# Mutating a minibinder against Tail protein

The target is Tail protein.

Target sequence: MINYDFGDAAKALQVRLATFITDNAIDIPVKWYGGSGKFTTPDNSAWMRDTITVLDEIQDPCRWKRTEGFYTIDLFYPDDSGINSMYDTAKQLRVLFENQVFANVKCMNVENNPLPDEKPWLRLQLNINFYTEGM

Starting minibinder sequence: SETLLEVMEAARGAEEMADRVDEFLRRNGVDPQYPFLEENERKLERILDELSDEDLERIYRLIKRHELNRFWIQYSIGRVLRRRHQ

Structure prediction before any mutation:
Amino acid sequence: MINYDFGDAAKALQVRLATFITDNAIDIPVKWYGGSGKFTTPDNSAWMRDTITVLDEIQDPCRWKRTEGFYTIDLFYPDDSGINSMYDTAKQLRVLFENQVFANVKCMNVENNPLPDEKPWLRLQLNINFYTEGM
Amino acid sequence: SETLLEVMEAARGAEEMADRVDEFLRRNGVDPQYPFLEENERKLERILDELSDEDLERIYRLIKRHELNRFWIQYSIGRVLRRRHQ
């Protein structure tokens, strides 16, 4: 059974990213964690993928008040022209999440991981460390 | 009309099951790409609230067994069951 605090945290994280995209009229499609698997990648423009990872493996009922984990955003940009834009987007996402508190989520450090590219895309991964308190 | 469980059980494999789930959601006014948004979440919970505990648990297990990655349906099942048994 999915931990209730995890679901609330996942919702808050995804809503925050979706709201940022809408508010800033960002034309970068996102393959959302937990949703439809029929995402079509753009031909030659940026896209993102998010993932939520739970680190709290404790099944003690007294600890169900807290969920700890990473919200991971992979940025994918065209390999021939996209590197400056990719790092600019990464900067904006760091500002959006790092050391921010919203809903029941506290985001801590954001780490940039330059992972192997997924051809024909440049790839930059942001890992957002977060925790929640229940409710 | 067909329930979500009946749609899933008629599928011949995980890919078809995922497609049928998404089509069922769309047919019932839920955008499967954005189920975490409030309007879609409310509609999904209303659909699920019409099912028995046994049927909800079966849907949950089918999503897990077939690795459908439809987390938001599982989360919504949890909310419905919690609400019923408070």

All structures and outcomes described here are computed predictions, and none rests on a measurement.

## 1. F71M

Binder F71, in helix 5, lies against target I2, F6, A10, Y33 and G34, and shares a backbone hydrogen bond with G34. With methionine here, the design is predicted to bind far worse. No reliable bound structure emerges, so we can only infer that a flexible chain replaces the broad, rigid ring poorly.

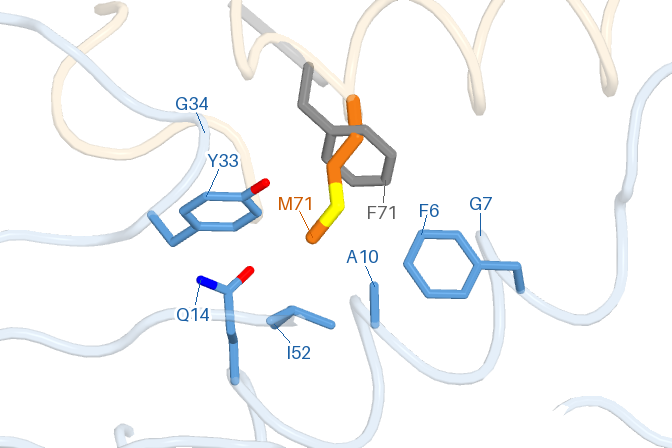
F71M, with the old side chain in gray, the new one in orange and target residues, including F6, A10, Y33 and G34, in blue. The close-ups each come from a single predicted structure, whose polar contacts are dashed; the text follows the consensus of the predictions, so the two can differ.

## 2. Y60V

In binder helix 4, Y60 touches target M1 and I2 and hydrogen-bonds to their backbone. Predicted binding is essentially unchanged by valine. V60 makes no lasting contact with the target, which suggests that the tyrosine's interactions are dispensable. The starting design remains the parent.

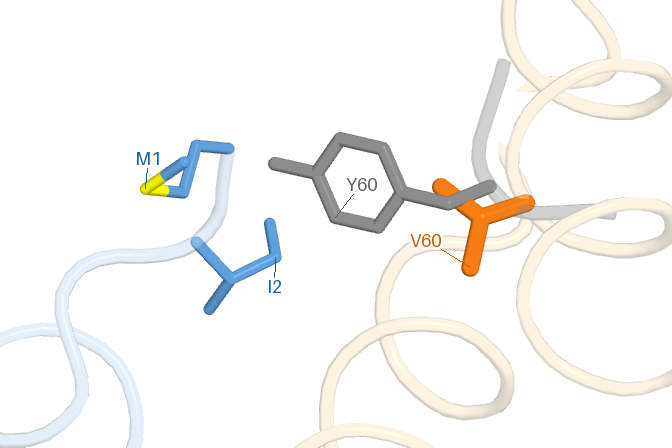
Y60V beside target M1 and I2.

## 3. F71Q+W72F

This variant changes F71 together with its neighbor W72, which rests on target A10, K11, Q14 and G34 and hydrogen-bonds to Q14 and the Y33 backbone. It ranks far worse than the parent, and the binder cannot be placed with confidence. Glutamine brings a polar group to a largely nonpolar patch, and phenylalanine lacks the indole NH, so either could be responsible.

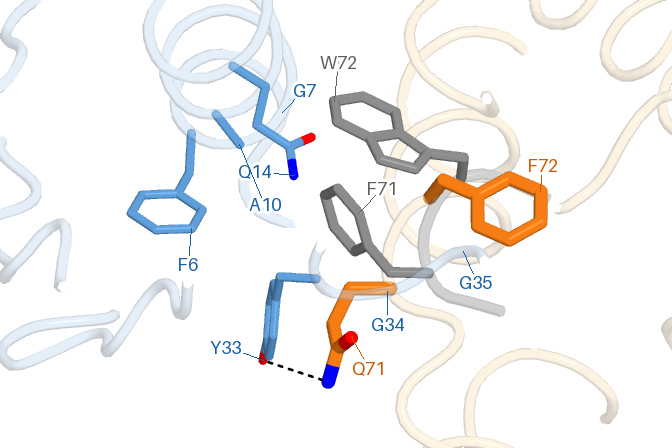
F71Q+W72F with target residues including F6, A10, Q14 and Y33.

## 4. F71G

Glycine removes the binder side chain that spans target I2, F6, A10, Y33 and G34. Predicted binding is greatly reduced, again without a trustworthy model of the complex. Lost nonpolar packing is a likely cause, and glycine may also loosen helix 5.

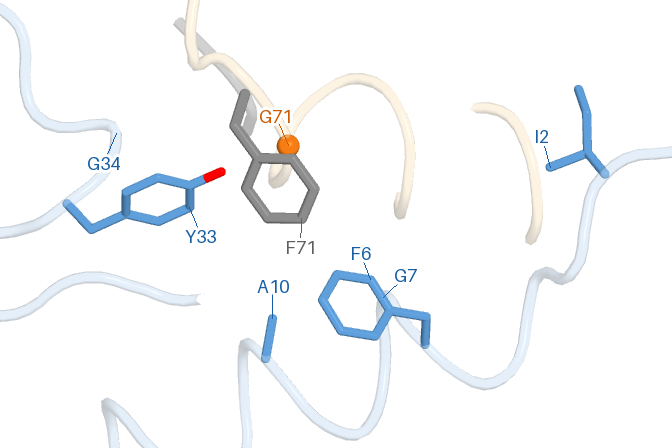
F71G among target I2, F6, G7, A10, Y33 and G34.

## 5. Y60L+R70F

Binder Y60 contacts target M1 and I2, while R70, in the loop before helix 5, lies on target G35 and S36 and hydrogen-bonds to the G35 backbone. The double mutation is predicted to be beneficial, and this variant becomes the parent.

L60 has no persistent target contact, and F70 rests on S36. Elsewhere, binder D19 now packs against target K38, binder D22 trades its hydrogen bond to S36 for one to the K38 backbone, and binder P32 gains a backbone hydrogen bond with G37. The benefit may come from a better fit along this target loop, although neither mutation is tested alone.

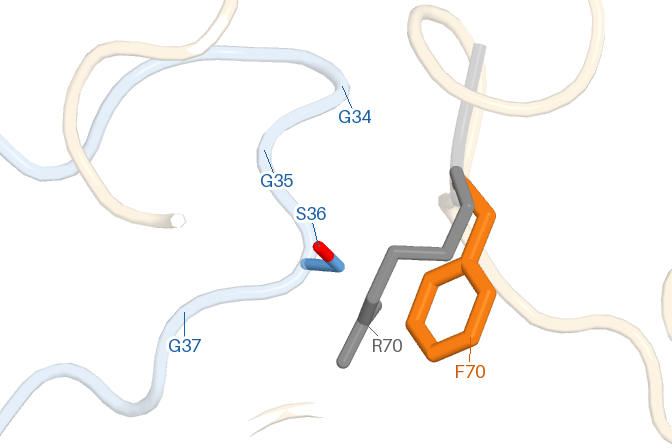
R70F alongside target G34, G35, S36 and G37.

## 6. P35L

P35, in a binder loop, sits against target G35. With leucine in its place, predicted binding is improved. L35 only grazes target S36, while binder F71 gains contact with target G7. The local contacts do not explain the gain, though releasing proline's backbone constraint may let the binder settle differently. The parent now carries P35L+Y60L+R70F.

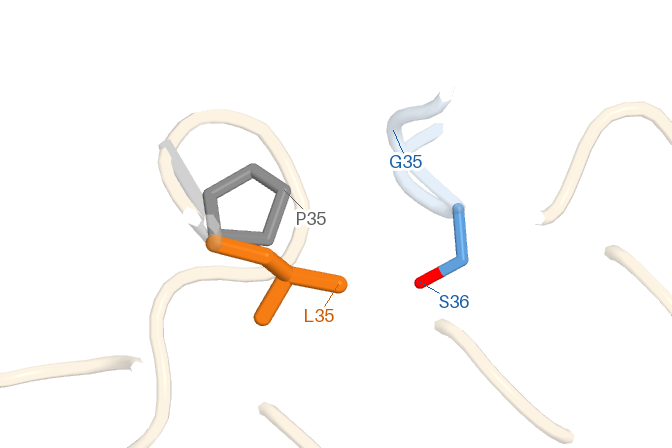
P35L near target G35 and S36.

## 7. F70Y+W72F

Binder F70 touches target S36, and W72 combines packing with hydrogen bonds to target Q14 and the Y33 and G34 backbone. This variant is inferior to the parent by the score.

Both new rings keep the same packing partners, but F72 loses the bonds to Q14 and Y33, and binder Q74 leaves target I2. The missing hydrogen bonds are a plausible cause, though an effect of Y70 cannot be excluded.

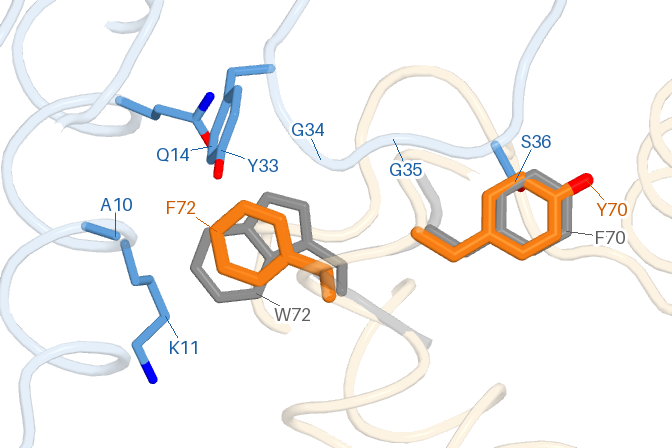
F70Y+W72F with target residues including Q14, Y33, G34 and S36.

## 8. Y34Q+L35F

Of these adjacent binder loop residues, Y34 leans on target W32 and L35 just brushes target S36. Together the mutations are predicted to be strongly deleterious.

Q34 scarcely reaches W32, and F35 only skims G35 and S36. Binder Q33 also shifts its hydrogen bonding from the backbone of target K38 to that of W32 and G37. Lost aromatic packing and a rearranged loop could both contribute.

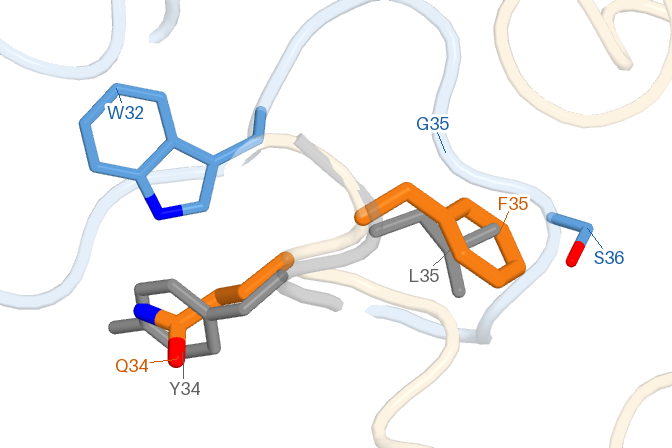
Y34Q+L35F next to target W32, G35 and S36.

## 9. N69R+F71L

Binder loop residue N69 has only glancing contact with target Y33, G34 and G35, whereas F71 now covers I2, F6, G7, A10, Y33 and G34. The variant ranks worse.

R69 packs against Y33, and the backbone of binder G78 gains a hydrogen bond to target Y4. L71 keeps the backbone bond to G34 but no longer reaches G7 or A10. Leucine may fill too little of the site for the new contacts to compensate.

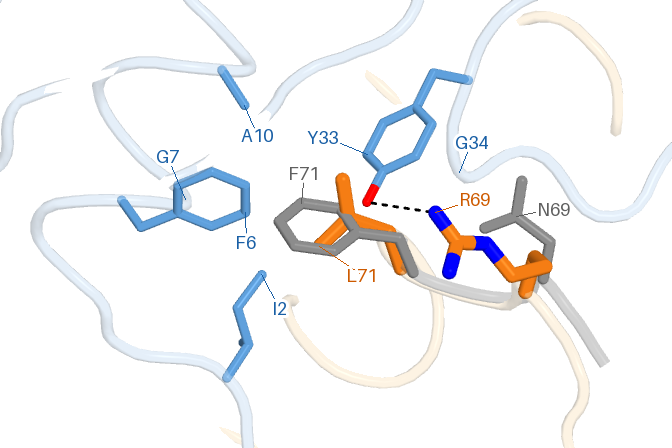
N69R+F71L with target I2, F6, G7, A10, Y33 and G34.

## 10. Y34W

Here the binder tyrosine that rests on target W32 becomes a larger aromatic residue. The design is predicted to bind worse. W34 still lies against W32, so the contacts offer no clear explanation. Perhaps the bulkier indole fits this spot less comfortably.

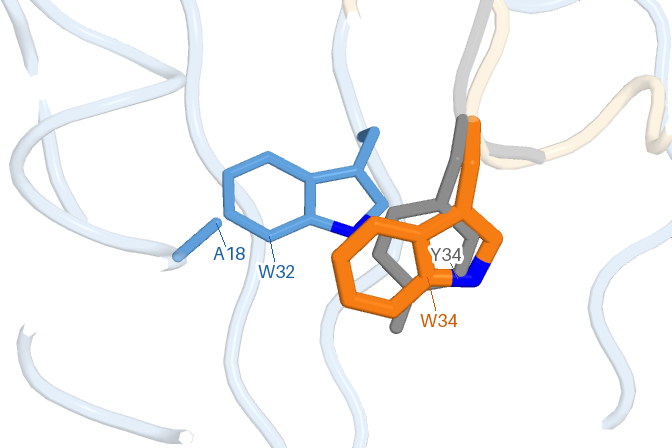
Y34W beside target A18 and W32.

## 11. E41D

E41, in binder helix 3, forms a salt bridge with target K11, and aspartate offers the same charge on a shorter side chain. Predicted binding is reduced. The salt bridge survives, but binder Q74 loses contact with target I2. One reading is that holding the bridge with less reach shifts the binder slightly.

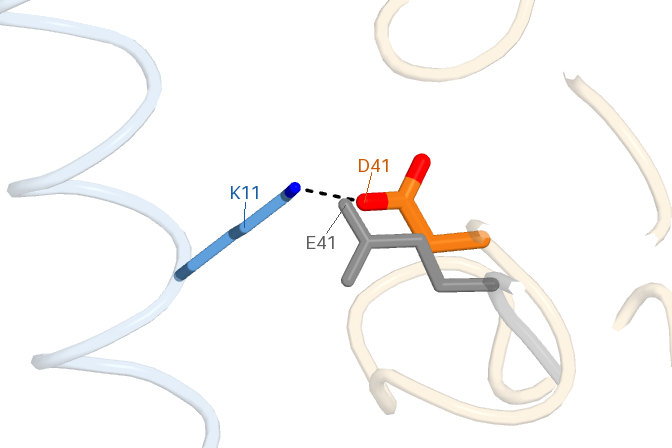
E41D opposite target K11.

## 12. R79H

In the parent, R79 of binder helix 5 puts its positive charge near that of target K11. Histidine is predicted to be about neutral in its effect, and the parent is retained. H79 avoids the like-charge pairing and lies against target Y4, but apparently these changes bring little net advantage.

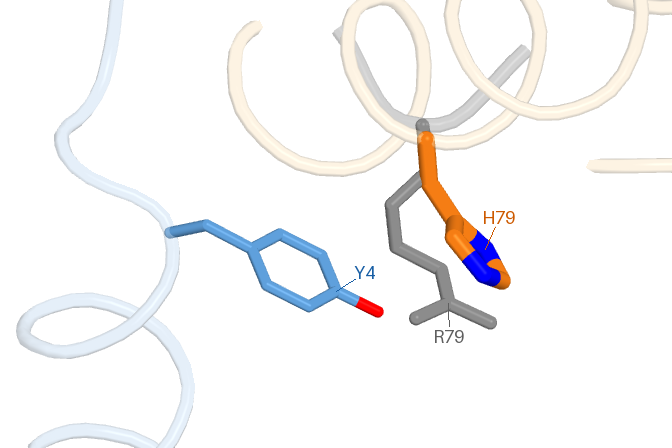
R79H next to target Y4.

## 13. F36I

From its binder loop, F36 contacts Q14, V15 and A18 on a target helix as well as W32 on a target loop. The isoleucine variant ranks far worse.

I36 touches K11, Q14 and V15 but misses A18 and W32, and binder D22 loses its hydrogen bond to the target K38 backbone. A shorter, β-branched side chain seems unable to bridge helix and loop as the ring does.

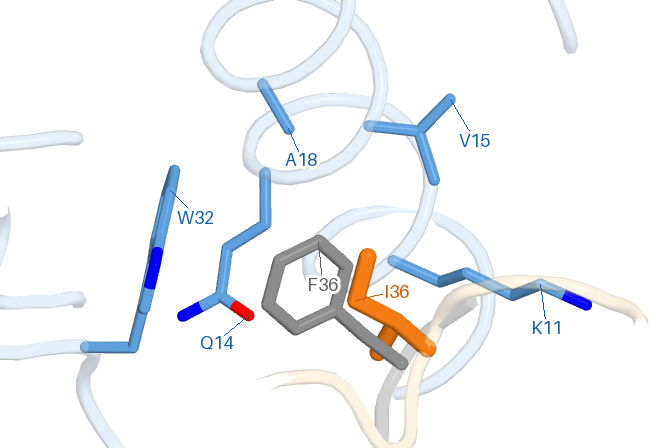
F36I among target K11, Q14, V15, A18 and W32.

## 14. F36L

Leucine, which branches farther from the backbone, now replaces the same ring against target Q14, V15, A18 and W32. It too is predicted to bind far worse than the parent.

L36 keeps all these partners except A18. Binder P32 loses its backbone bonds to target S36 and G37, and binder D22 its bond to the K38 backbone. Hydrophobicity alone appears insufficient, and the shape of F36 may help align the neighboring hydrogen bonds.

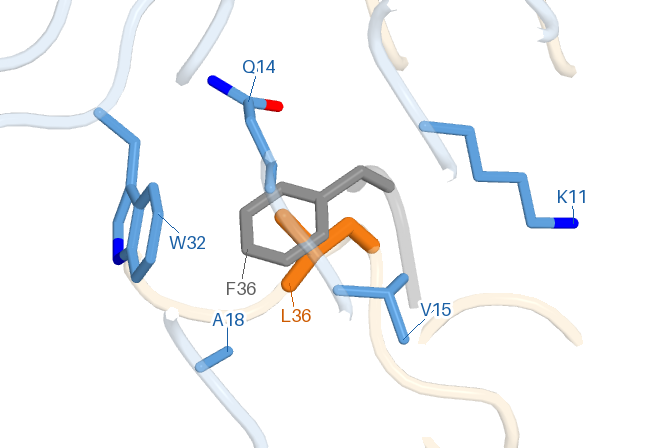
F36L with target K11, Q14, V15, A18 and W32.

## 15. F70H+W72H

Histidines replace binder F70, which lies on target S36, and W72, which spans target A10, K11, Q14, Y33 and G34. Predicted binding is sharply reduced.

H70 makes only faint contact with G34. H72 keeps a hydrogen bond to Q14 and touches G34, but loses the other packing and the bonds to the target backbone. Binder F71 also lets go of G34. The smaller, more polar rings probably cannot hold this segment against the target loop.

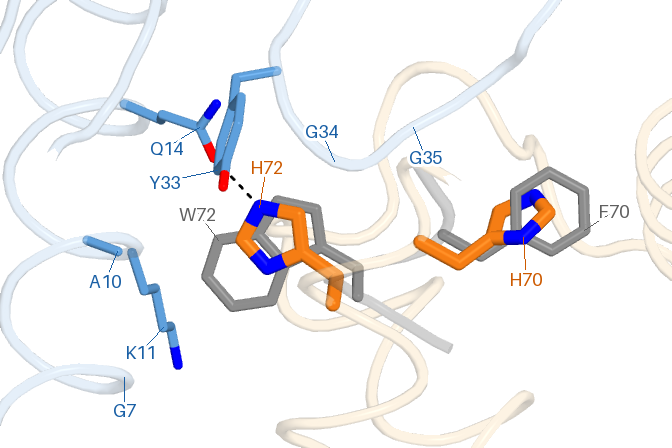
F70H+W72H with target residues including A10, K11, Q14 and G34.

## 16. F70T+F71Q

Two binder phenylalanines become polar residues: F70 on target S36, and F71 in the patch around target F6 and A10. The combination is predicted to be deleterious.

T70 still touches S36, but Q71 retains only packing with Y33 and G34, without the backbone bond. Binder W72 shifts its packing from target Q14 to Y33, and binder Q74 leaves I2. Uncovering the nonpolar patch is the likely cost, consistent with the other F71 replacements.

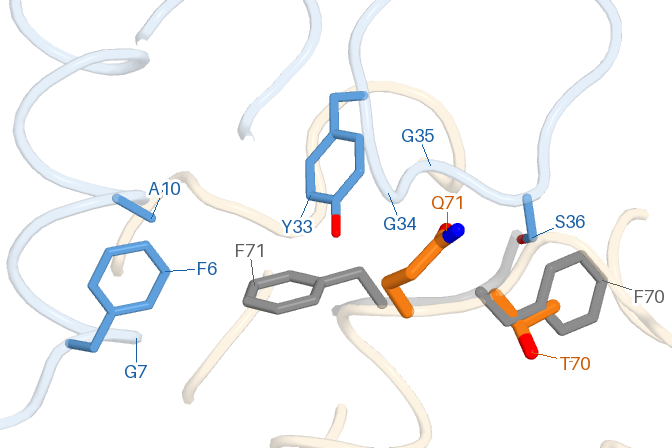
F70T+F71Q with target residues including F6, A10, Y33, G34 and S36.

## 17. Y34K+F36M

Binder Y34 and F36 both contact target W32, with F36 also reaching Q14, V15 and A18. This variant ranks worse than the parent.

K34 hardly meets W32, and M36 keeps Q14 and W32 but gives up V15 and A18. Binder F71 and Q74 both lose target I2. Thinner packing probably accounts for the result, though the two mutations' shares cannot be separated.

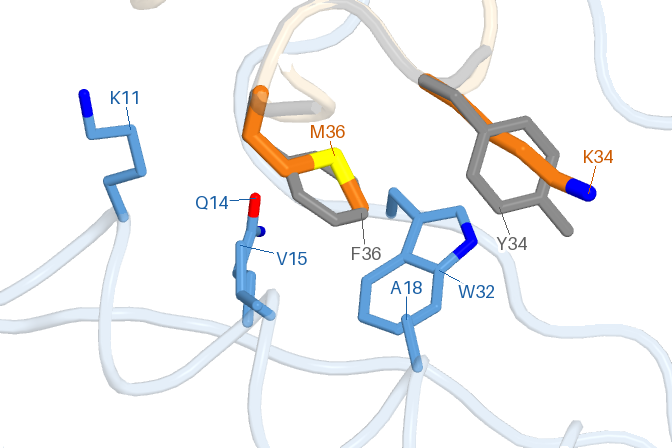
Y34K+F36M near target K11, Q14, V15, A18 and W32.

## The final design

The best design is variant 6, carrying P35L+Y60L+R70F. It is predicted to bind far better than the starting design, and its interface is modelled with confidence.

Final sequence: SETLLEVMEAARGAEEMADRVDEFLRRNGVDPQYLFLEENERKLERILDELSDEDLERILRLIKRHELNFFWIQYSIGRVLRRRHQ

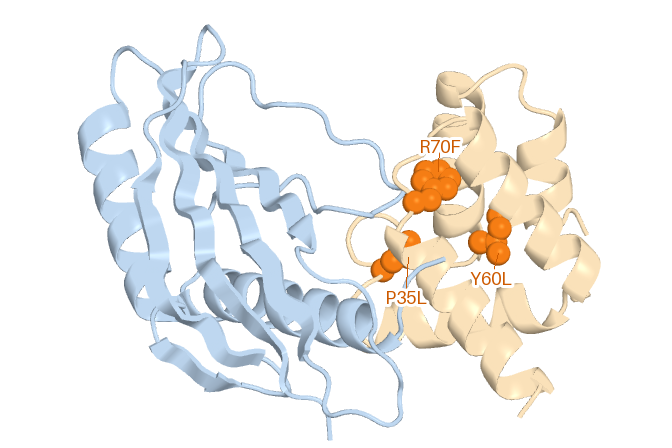
The whole final complex, with the target in pale blue, the binder in pale orange and the side chains that differ from the start as orange spheres.

## What this target wants from a binder

The predictions favor two aromatic pairs on the binder. In helix 5, F71 covers the nonpolar patch formed by target I2, F6, G7, A10 and Y33, while W72 packs along the target helix and hydrogen-bonds to Q14 and the Y33 backbone. In the binder loop, F36 bridges target Q14, V15, A18 and W32, and Y34 adds a second ring against W32. Every variant that alters one of these four ranks worse, although W72 is only ever changed alongside another residue.

Around these anchors, the favored design follows the target's glycine-rich loop through backbone hydrogen bonds, from binder F71 and W72 to G34 and from binder P32 to S36 and G37. Acidic binder residues meet the target's lysines, D19 at K38 and E41 at K11, with glutamate preferred to aspartate at position 41.

The predicted gains come from outside the anchors: leucine in place of proline at binder position 35, and F70 together with L60. Positions 60 and 79 appear tolerant of the changes tried. The predictions argue against aliphatic side chains at 36 or 71, against glycine or a polar residue at 71, and against assuming that one aromatic ring can stand in for another at 34 or 72.